User: The target is a DUF1330 domain-containing protein from Bacteroidota, and the site is a mostly helical surface bordered by strand and loop residues. The binder is an antibody Fv.

Target sequence: MVTITQFVYVKPGKEEIFQQFESLVLPLIPQYNGKLLLRLRTGPEQLIEGDLEAPYEVHLVSFESEADLAAYMADQTREQNLYLKEESILKVMTVRQP

Starting Fv: VH: QVQLKESGPGLVAPSQSLSITCTVSGFSLTDYGVNWVRQPPGKGLEWLGMILGEEYTFYNSALKSRLSISKDNSKSQVFLKMNSLHTDDTARYYCARLFKSASAYWGQGTTLTVSS VL: DIQMTQSPASLSASVGETVTITCRASGNVYNNLAWYQQKQGKSPQLLVYYASNLADGVPSRFSGSGSGTQYSLKINSLQPEDFGSYYCQHHVGGRFTFGGGTKLEIK

Backbone model:
Amino acid sequence: MVTITQFVYVKPGKEEIFQQFESLVLPLIPQYNGKLLLRLRTGPEQLIEGDLEAPYEVHLVSFESEADLAAYMADQTREQNLYLKEESILKVMTVRQP
Amino acid sequence: QVQLKESGPGLVAPSQSLSITCTVSGFSLTDYGVNWVRQPPGKGLEWLGMILGEEYTFYNSALKSRLSISKDNSKSQVFLKMNSLHTDDTARYYCARLFKSASAYWGQGTTLTVSS
Amino acid sequence: DIQMTQSPASLSASVGETVTITCRASGNVYNNLAWYQQKQGKSPQLLVYYASNLADGVPSRFSGSGSGTQYSLKINSLQPEDFGSYYCQHHVGGRFTFGGGTKLEIK
């Protein structure tokens, strides 16, 4: 079981492109024995305290194995649409669960 | 204030091509995407396609071979082209601005009749 | 492609009643689901986005709910201006797909 938390930062004004990317790639997760456990929208108003900026979204995702995660990341539909990620995502901070 | 207005030919013969222009104001086409949606008389809504970003286009899979969407940012215009028309393409055609995985601002629509 | 089944296709109700319209998807739509109202002869108007968020200016008697494959629009205390057609729509797989619609008649 691999569980990751992704803090997704989106470029200002590129939220619609990010949403298009999500619509294409989130449905792929179950095909690779994955599960989207949590998807949160956040913003500056949700930031109570801390030195990091609020992310645009937080995703908690699990896969049954490292091989499943790797296969998802290499999915042909995902690869064909990576230009949407590159246009919209400023950065992703990824944390693995123990 | 956000506004969209569709303009098209009104009546077209079968096998010909459709060209509809969506003229927008109150927002920039570089910042917001536009959906195209049609509605046959007495029937439901059908999404046709979308343009967003620099000029990324996505289409209804059943219609993709006949559709082309483009834009001119400097004229604030989006263009829908549909080839090989048949009478089933008779509908009211709308353009609408994207908003949060939906469409919040709609034009009034323009009617296309495909008839011999 | 993820299909949308909207029910009922038509519905009659009295002013003051509460009604629920449902949409069922053939796969998870990840709360990327919207509801629209269309009055006869008019353009559609957005009611709900992201399954449960009311669009600006929409009366609080409208509410959206659901997750996964099943979503609902609830209209409390129907008013005469609420009659018309209602559509759900998902944004999944790079596509925007509408349900078949529900015609709401007020008696």

How do they meet?

Model: The structures here are modeled, so every effect on binding is a prediction rather than a measurement. Numbering runs sequentially along each chain; binder residues are marked VH or VL, and unmarked residues are the target's.

VH loops meet the helical residues Glu16, Ile17, Gln19, Gln20, Tyr83 and Leu84. VL loops share Gln19 and Gln20, continue over Ser23, Leu26 and Pro27, and reach the strand residues Leu36, Arg39 and Arg41. Each design is compared with the reference, the best so far, initially this Fv.

User: What does VL Arg95→Thr do?

Model: It is predicted to be neutral. Neither side chain holds a steady target contact from this CDR-L3 position, which may be why size and charge matter little. The reference stays.

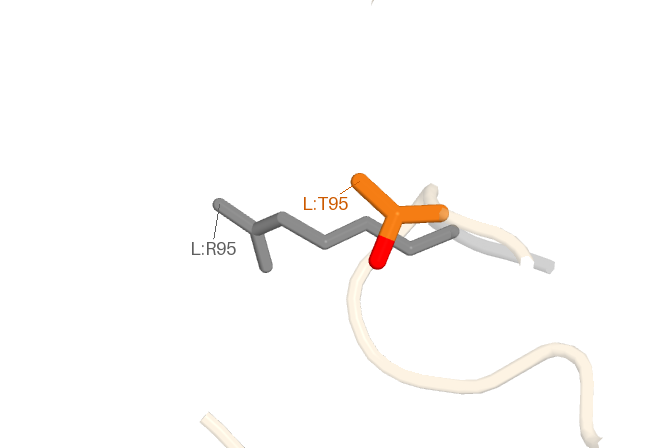
VL Arg95→Thr, with no target residue near enough to draw; close-ups show old side chains gray, new ones orange and target residues blue. Each close-up shows one of several predicted models, with close polar atoms joined by dashes; some don't hold up in repeat predictions, and the text doesn't count them.

User: And VL Gly94→Thr?

Model: This design is predicted to bind far worse. The glycine in CDR-L3 hydrogen-bonds through its backbone to Gln20 and Ser23, whereas the variant cannot be placed reliably on the target. A branched side chain may crowd this close approach or disfavor the backbone shape glycine allows.

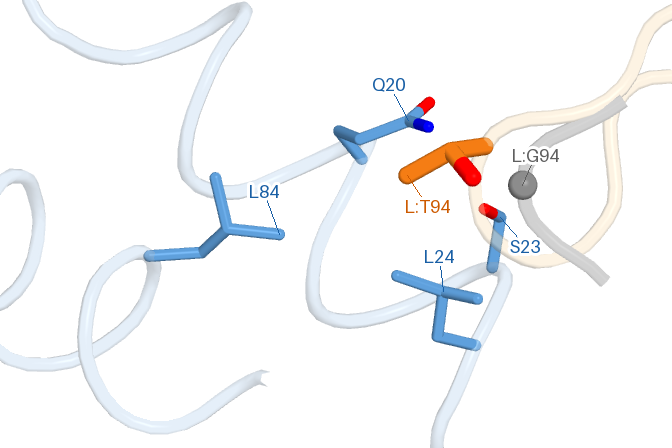
VL Gly94→Thr overlaid on the reference pose, with Gln20, Ser23, Leu24 and Leu84.

User: What about VL Tyr30→Arg?

Model: It comes out far behind in the prediction. The CDR-L1 tyrosine lies against Leu26, Pro27 and Leu36, hydrogen-bonds to the Leu26 backbone, and uses its own backbone to bond with Arg39. Arginine yields no dependable pose. A flexible cation probably suits this nonpolar patch poorly, especially beside Arg39.

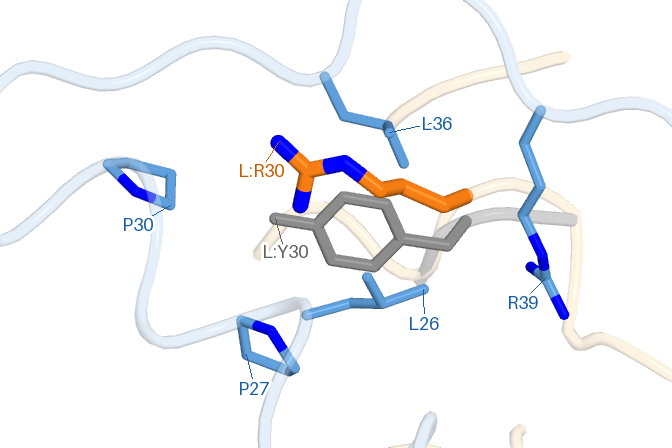
VL Tyr30→Arg overlaid on the reference pose, with Leu26, Pro27, Pro30, Leu36 and Arg39.

User: How does VL Tyr30→Arg + VL Gly94→Glu fare?

Model: The pair is computed to be strongly unfavorable. It replaces both the ring over Leu26 and Pro27 and the glycine bonded to Gln20 and Ser23, leaving the pose uncertain. The arginine swap is already damaging alone, so glutamate's share is unknown.

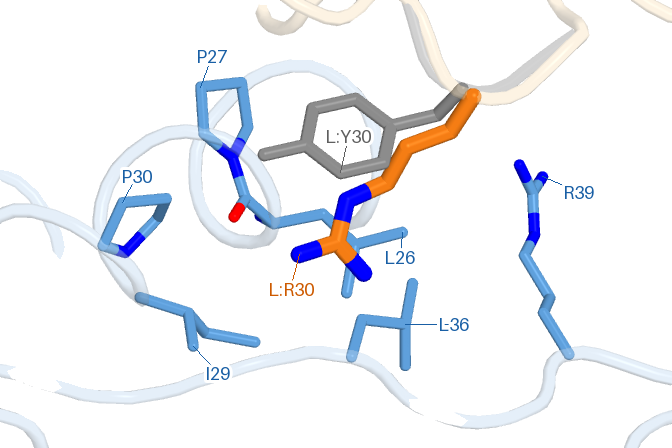
VL Tyr30→Arg from this pair, overlaid on the reference pose near Leu26, Pro27, Ile29 and Arg39.

User: What happens with VH Gly33→Val + VH Ser101→Thr?

Model: The design is predicted to bind much more weakly. In the reference, the backbones of these CDR-H1 and CDR-H3 residues hydrogen-bond to Glu16 and Gln19, respectively. No trustworthy arrangement emerges for the variant. Branching next to either backbone could disturb those bonds, but neither swap is isolated.

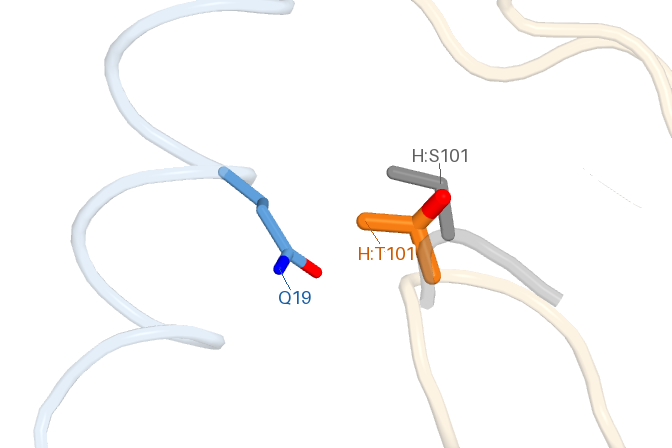
VH Ser101→Thr overlaid on the reference pose beside Gln19.

User: And VH Phe99→Tyr + VL Gly93→Pro?

Model: Together they are predicted to be highly deleterious. VH Phe99 in CDR-H3 only grazes Glu16, while VL Gly93 in CDR-L3 makes a backbone-to-backbone hydrogen bond with Ser23. The variant's placement is unresolved. Proline restricts the backbone and lacks an amide hydrogen, making it a plausible cause, though tyrosine's added hydroxyl could also contribute.

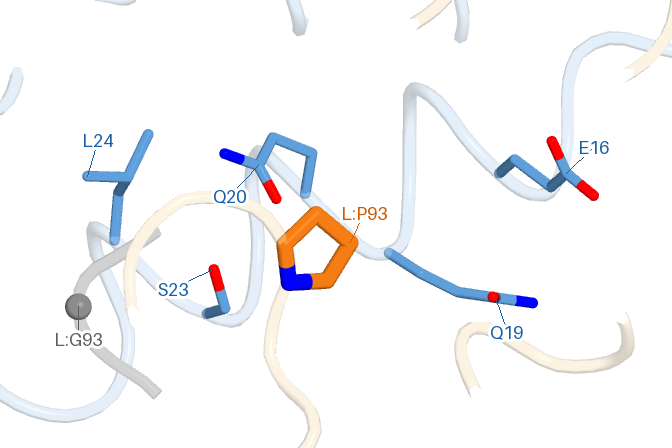
VL Gly93→Pro overlaid on the reference pose, with Glu16, Gln19, Gln20, Ser23 and Leu24.

User: What about VH Lys100→Asp?

Model: It is predicted to bind more tightly and becomes the reference. The CDR-H3 lysine holds a positive charge close to Arg41; aspartate removes that pairing and only brushes Gln19. Relief of repulsion is the likely benefit, since no salt bridge appears.

Elsewhere, VH Tyr32 gains packing with Glu16, VH Leu52 with Gln20, and VH Tyr56 hydrogen-bonds to Glu87. Packing is lost between VH Leu98 and Glu16, and between VL His91 and Gln20.

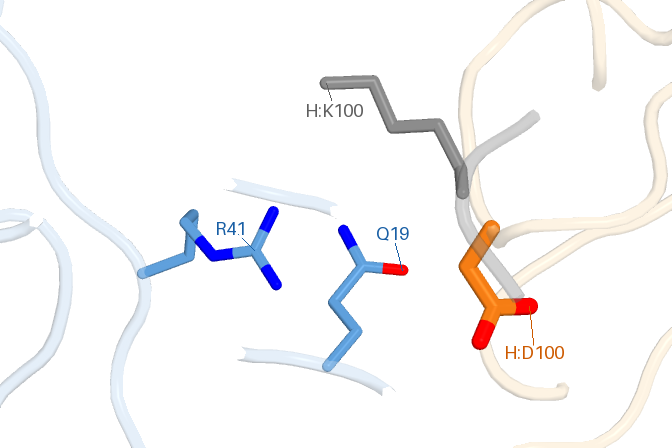
VH Lys100→Asp with Gln19 and Arg41.

User: How does VL Tyr30→Phe + VL Arg95→Thr do?

Model: This design comes out ahead in the prediction, and both swaps carry forward. At VL position 30, the ring shifts from Leu26 and Pro27 to Pro27 and Pro30, while the backbone bond to Arg39 remains. VL position 95 still has no lasting contact, and VL His91 loses its hydrogen bond to Ser23.

A less polar ring may suit the two prolines. The threonine swap's earlier neutrality points toward phenylalanine, although that comparison uses a different reference.

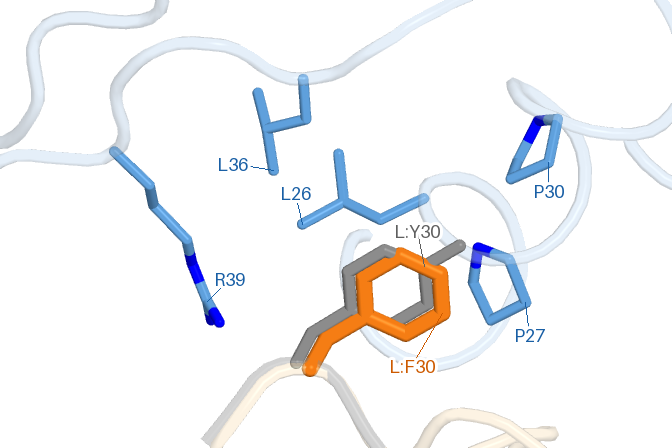
VL Tyr30→Phe with Leu26, Pro27, Pro30, Leu36 and Arg39.

User: What does VH Phe58→Arg do?

Model: The swap is computed to be very unfavorable. The CDR-H2 phenylalanine rests against Gln20 and Leu84, whereas arginine merely skims Gln20 and Leu24. VH Tyr56 gains packing and a hydrogen bond with Gln20, and VL His91 regains its Ser23 bond, but these apparently cannot replace the ring's packing.

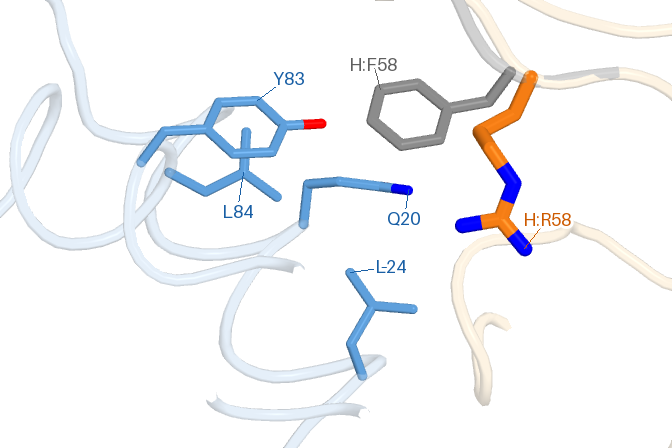
VH Phe58→Arg with Gln20, Leu24, Tyr83 and Leu84.

User: And VH Thr30→Gln + VL His91→Asn?

Model: That design is predicted to bind worse. VH position 30 in CDR-H1 stays at the fringe of Gly13 and Lys14. In CDR-L3, histidine hydrogen-bonds to Gln20 and presses against Ser23, while the smaller asparagine scarcely reaches Ser23. Backbone bonds from VH Asp100 to Gln19 and VL Phe30 to Arg39 also disappear. The contacts implicate the VL swap without isolating it.

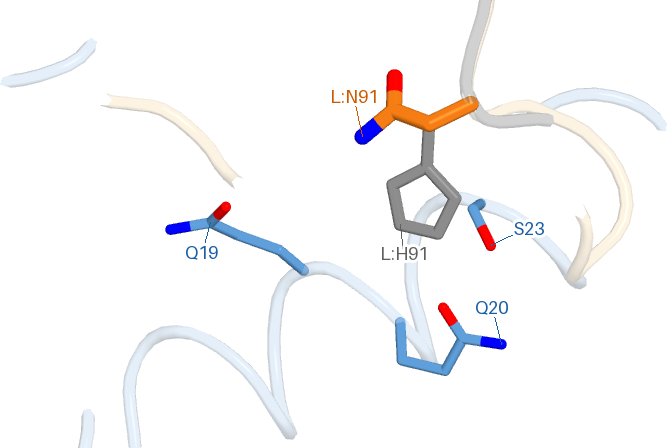
VL His91→Asn with Gln19, Gln20 and Ser23.

User: What about VH Tyr32→Lys?

Model: It comes out level in the prediction, so the reference stands. Both residues lean on Glu16 from CDR-H1, and lysine forms no salt bridge despite its complementary charge. VL His91 recovers its Ser23 bond while VH Asp100 loses its backbone bond to Gln19, possibly an even trade.

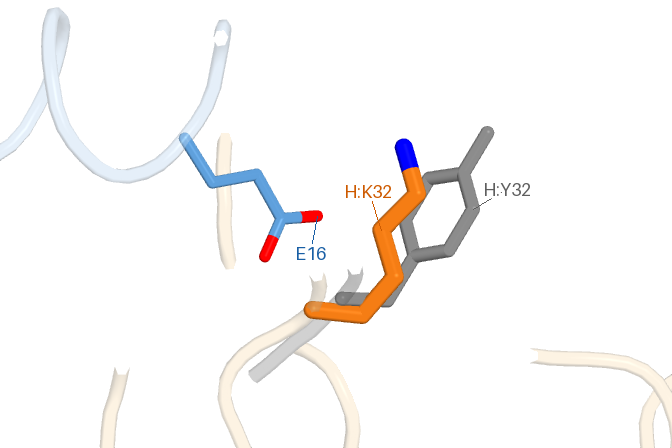
VH Tyr32→Lys beside Glu16.

User: How does VH Asp100→Asn fare?

Model: This swap is predicted to be neutral and is not kept. Aspartate's backbone bond to Gln19 gives way to a hydrogen bond from asparagine to Arg41. VH Leu98 gains packing with Glu16, while VH Tyr32 loses it and VH Phe99 loses packing with Glu16 and Gln19. The tie suggests that avoiding positive charge here matters more than supplying negative charge.

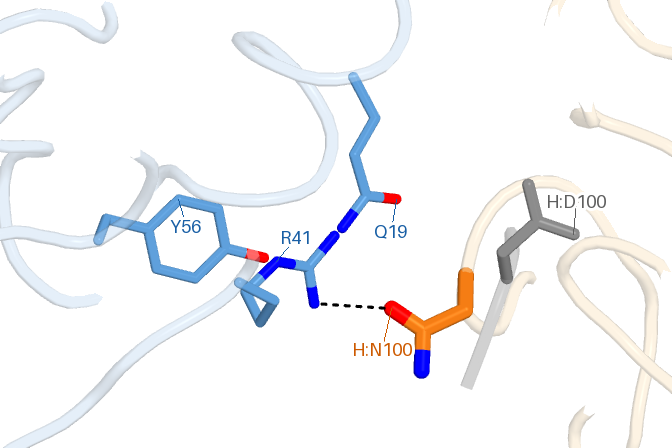
VH Asp100→Asn with the target's Gln19, Arg41 and Tyr56.

User: What happens with VH Tyr56→Asp?

Model: Predicted binding is far weaker. This CDR-H2 tyrosine spreads across Tyr83, Leu84 and Glu87; with aspartate, the Fv has no reliable placement. A short carboxylate probably cannot cover that surface and may also repel Glu87.

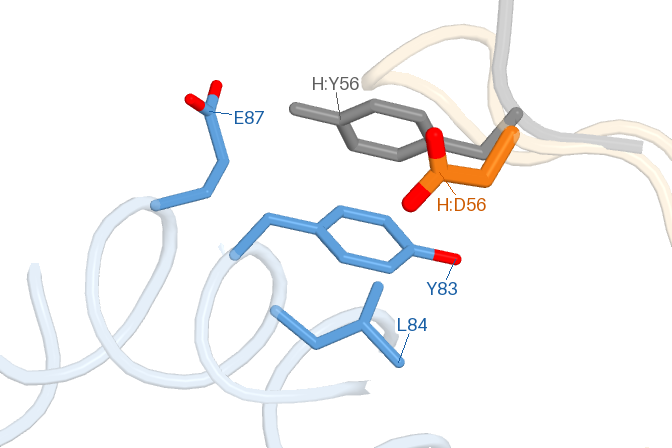
VH Tyr56→Asp overlaid on the reference pose, with Tyr83, Leu84 and Glu87.

User: And VL Val92→Ile?

Model: It is predicted to be beneficial, making this design the reference. Valine in CDR-L3 only just reaches Ser23 and Pro27, whereas isoleucine nestles against both and Leu26. Its extra carbon seems to fill spare room along the helix while keeping valine's nonpolar, branched character.

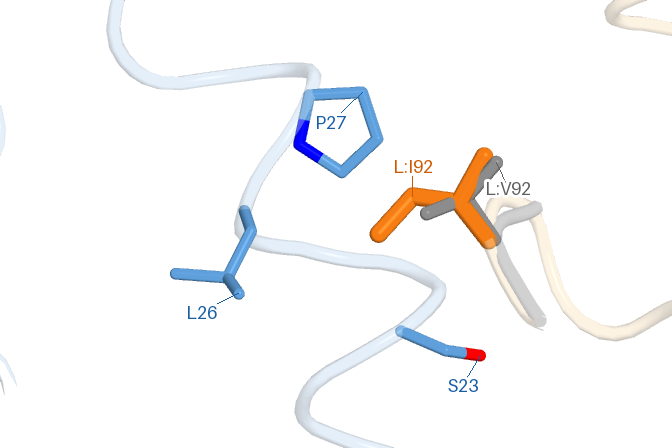
VL Val92→Ile with Ser23, Leu26 and Pro27.

User: What does VH Tyr32→Ile do?

Model: The design is predicted to bind about equally well, so tyrosine stays. Isoleucine preserves the packing against Glu16, as lysine does, suggesting that a ring is optional. Neighboring VH Asp31 gains packing and a salt bridge with Lys14 but also approaches the like-charged Glu87, and these effects may cancel.

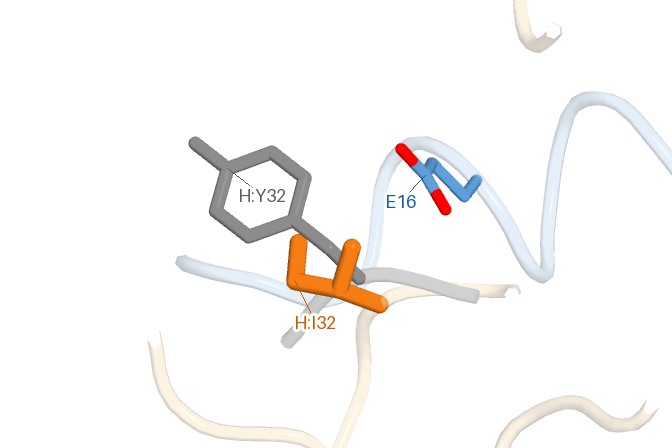
VH Tyr32→Ile beside Glu16.

User: How about VH Asp31→Asn?

Model: It is computed to be neutral and is not adopted. The CDR-H1 aspartate has glancing contact with Gly13 and Glu16, while asparagine settles against Gly13. That contact with a target loop apparently adds little.

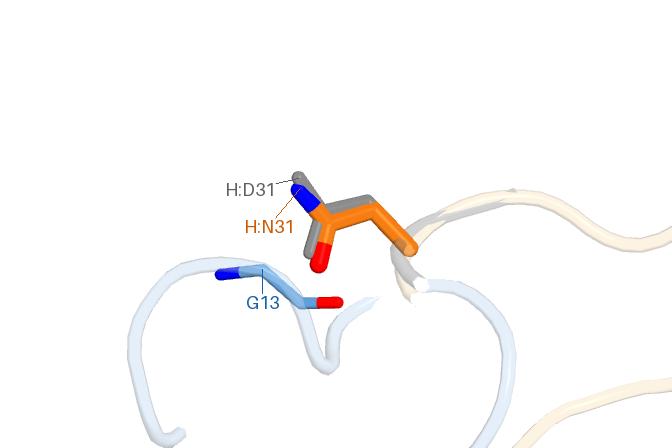
VH Asp31→Asn beside Gly13.

User: What about VH Phe99→Leu + VL Gly94→Arg?

Model: The pair comes out far behind in the prediction. In this reference, VH Phe99 covers Glu16, Gln19 and Gln20, and the VL Gly94 backbone bonds to Gln20 and Ser23. The variant's pose is too uncertain to assign contacts. Every design replacing that glycine fares similarly, consistent with little room for a side chain, but losing the ring may matter too.

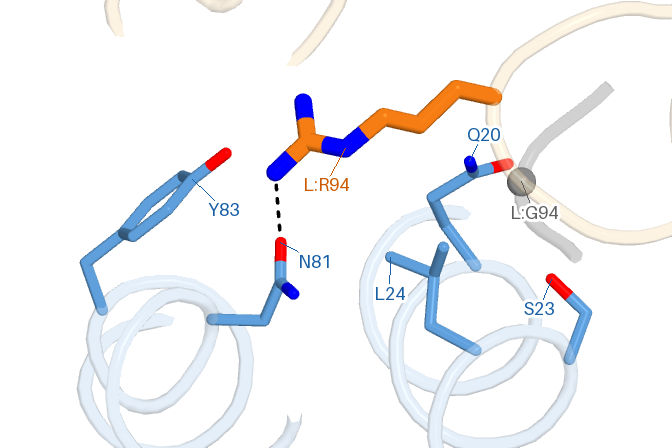
VL Gly94→Arg with Gln20, Ser23, Leu24, Asn81 and Tyr83.

User: And VH Asp100→Pro + VL Tyr50→Phe?

Model: The combination is predicted to be neutral, leaving the reference unchanged. Proline trades the backbone bond to Gln19 for packing against it. In CDR-L2, tyrosine hydrogen-bonds to Arg41 and lies against it, whereas phenylalanine makes only faint contact with Arg39 and Arg41. The contacts do not explain why these losses cost so little.

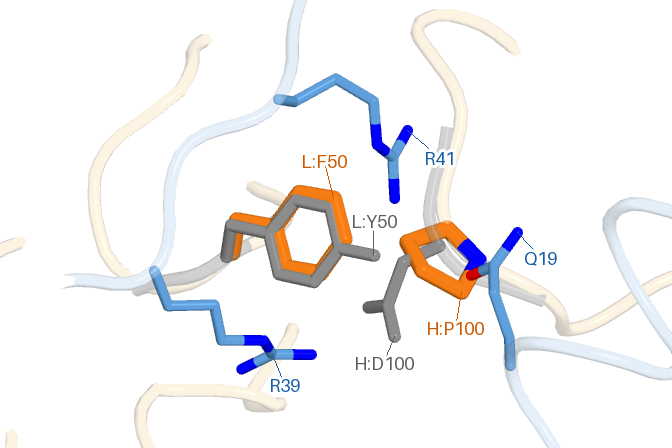
VH Asp100→Pro + VL Tyr50→Phe with Gln19, Arg39 and Arg41.

User: Which design is best overall?

Model: It carries VH Lys100→Asp + VL Tyr30→Phe + VL Val92→Ile + VL Arg95→Thr. It is predicted to bind far better than the starting Fv, with a confidently modeled interface.

Final Fv: VH: QVQLKESGPGLVAPSQSLSITCTVSGFSLTDYGVNWVRQPPGKGLEWLGMILGEEYTFYNSALKSRLSISKDNSKSQVFLKMNSLHTDDTARYYCARLFDSASAYWGQGTTLTVSS VL: DIQMTQSPASLSASVGETVTITCRASGNVFNNLAWYQQKQGKSPQLLVYYASNLADGVPSRFSGSGSGTQYSLKINSLQPEDFGSYYCQHHIGGTFTFGGGTKLEIK

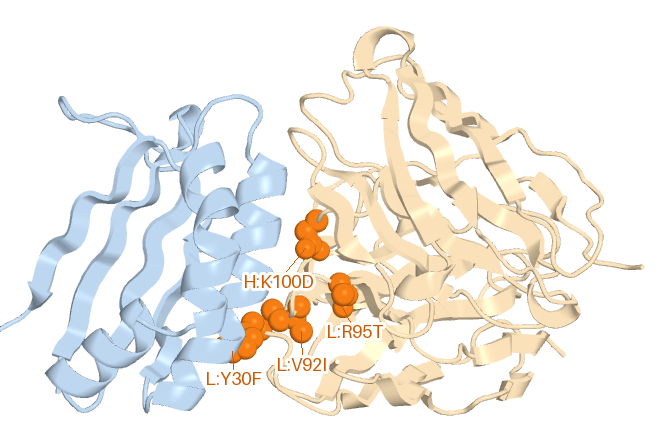
The final complex, with the target pale blue, the binder pale orange and side chains differing from the start as orange spheres.

User: What does this target want from a binder?

Model: The predictions favor close backbone contact with the helix bearing Gln20 and Ser23. Keep VL Gly94, with VL His91 alongside. VL Gly93, VH Gly33 and VH Phe99 also look worth preserving, although their evidence, like the histidine's, comes from paired swaps.

Around that center, they favor aromatic and nonpolar packing: VL Phe30 and VL Ile92 over Leu26 and Pro27, VH Tyr56 across Tyr83, Leu84 and Glu87, and VH Phe58 against Gln20 and Leu84. Near Arg41, VH position 100 does well with an acidic or neutral residue. VH positions 31 and 32 and VL position 95 tolerate the alternatives tried.

For tighter predicted binding, avoid positive charge at VH position 100, added bulk at the CDR-L3 glycines, and charged replacements for the rings at VL position 30 and VH positions 56 and 58.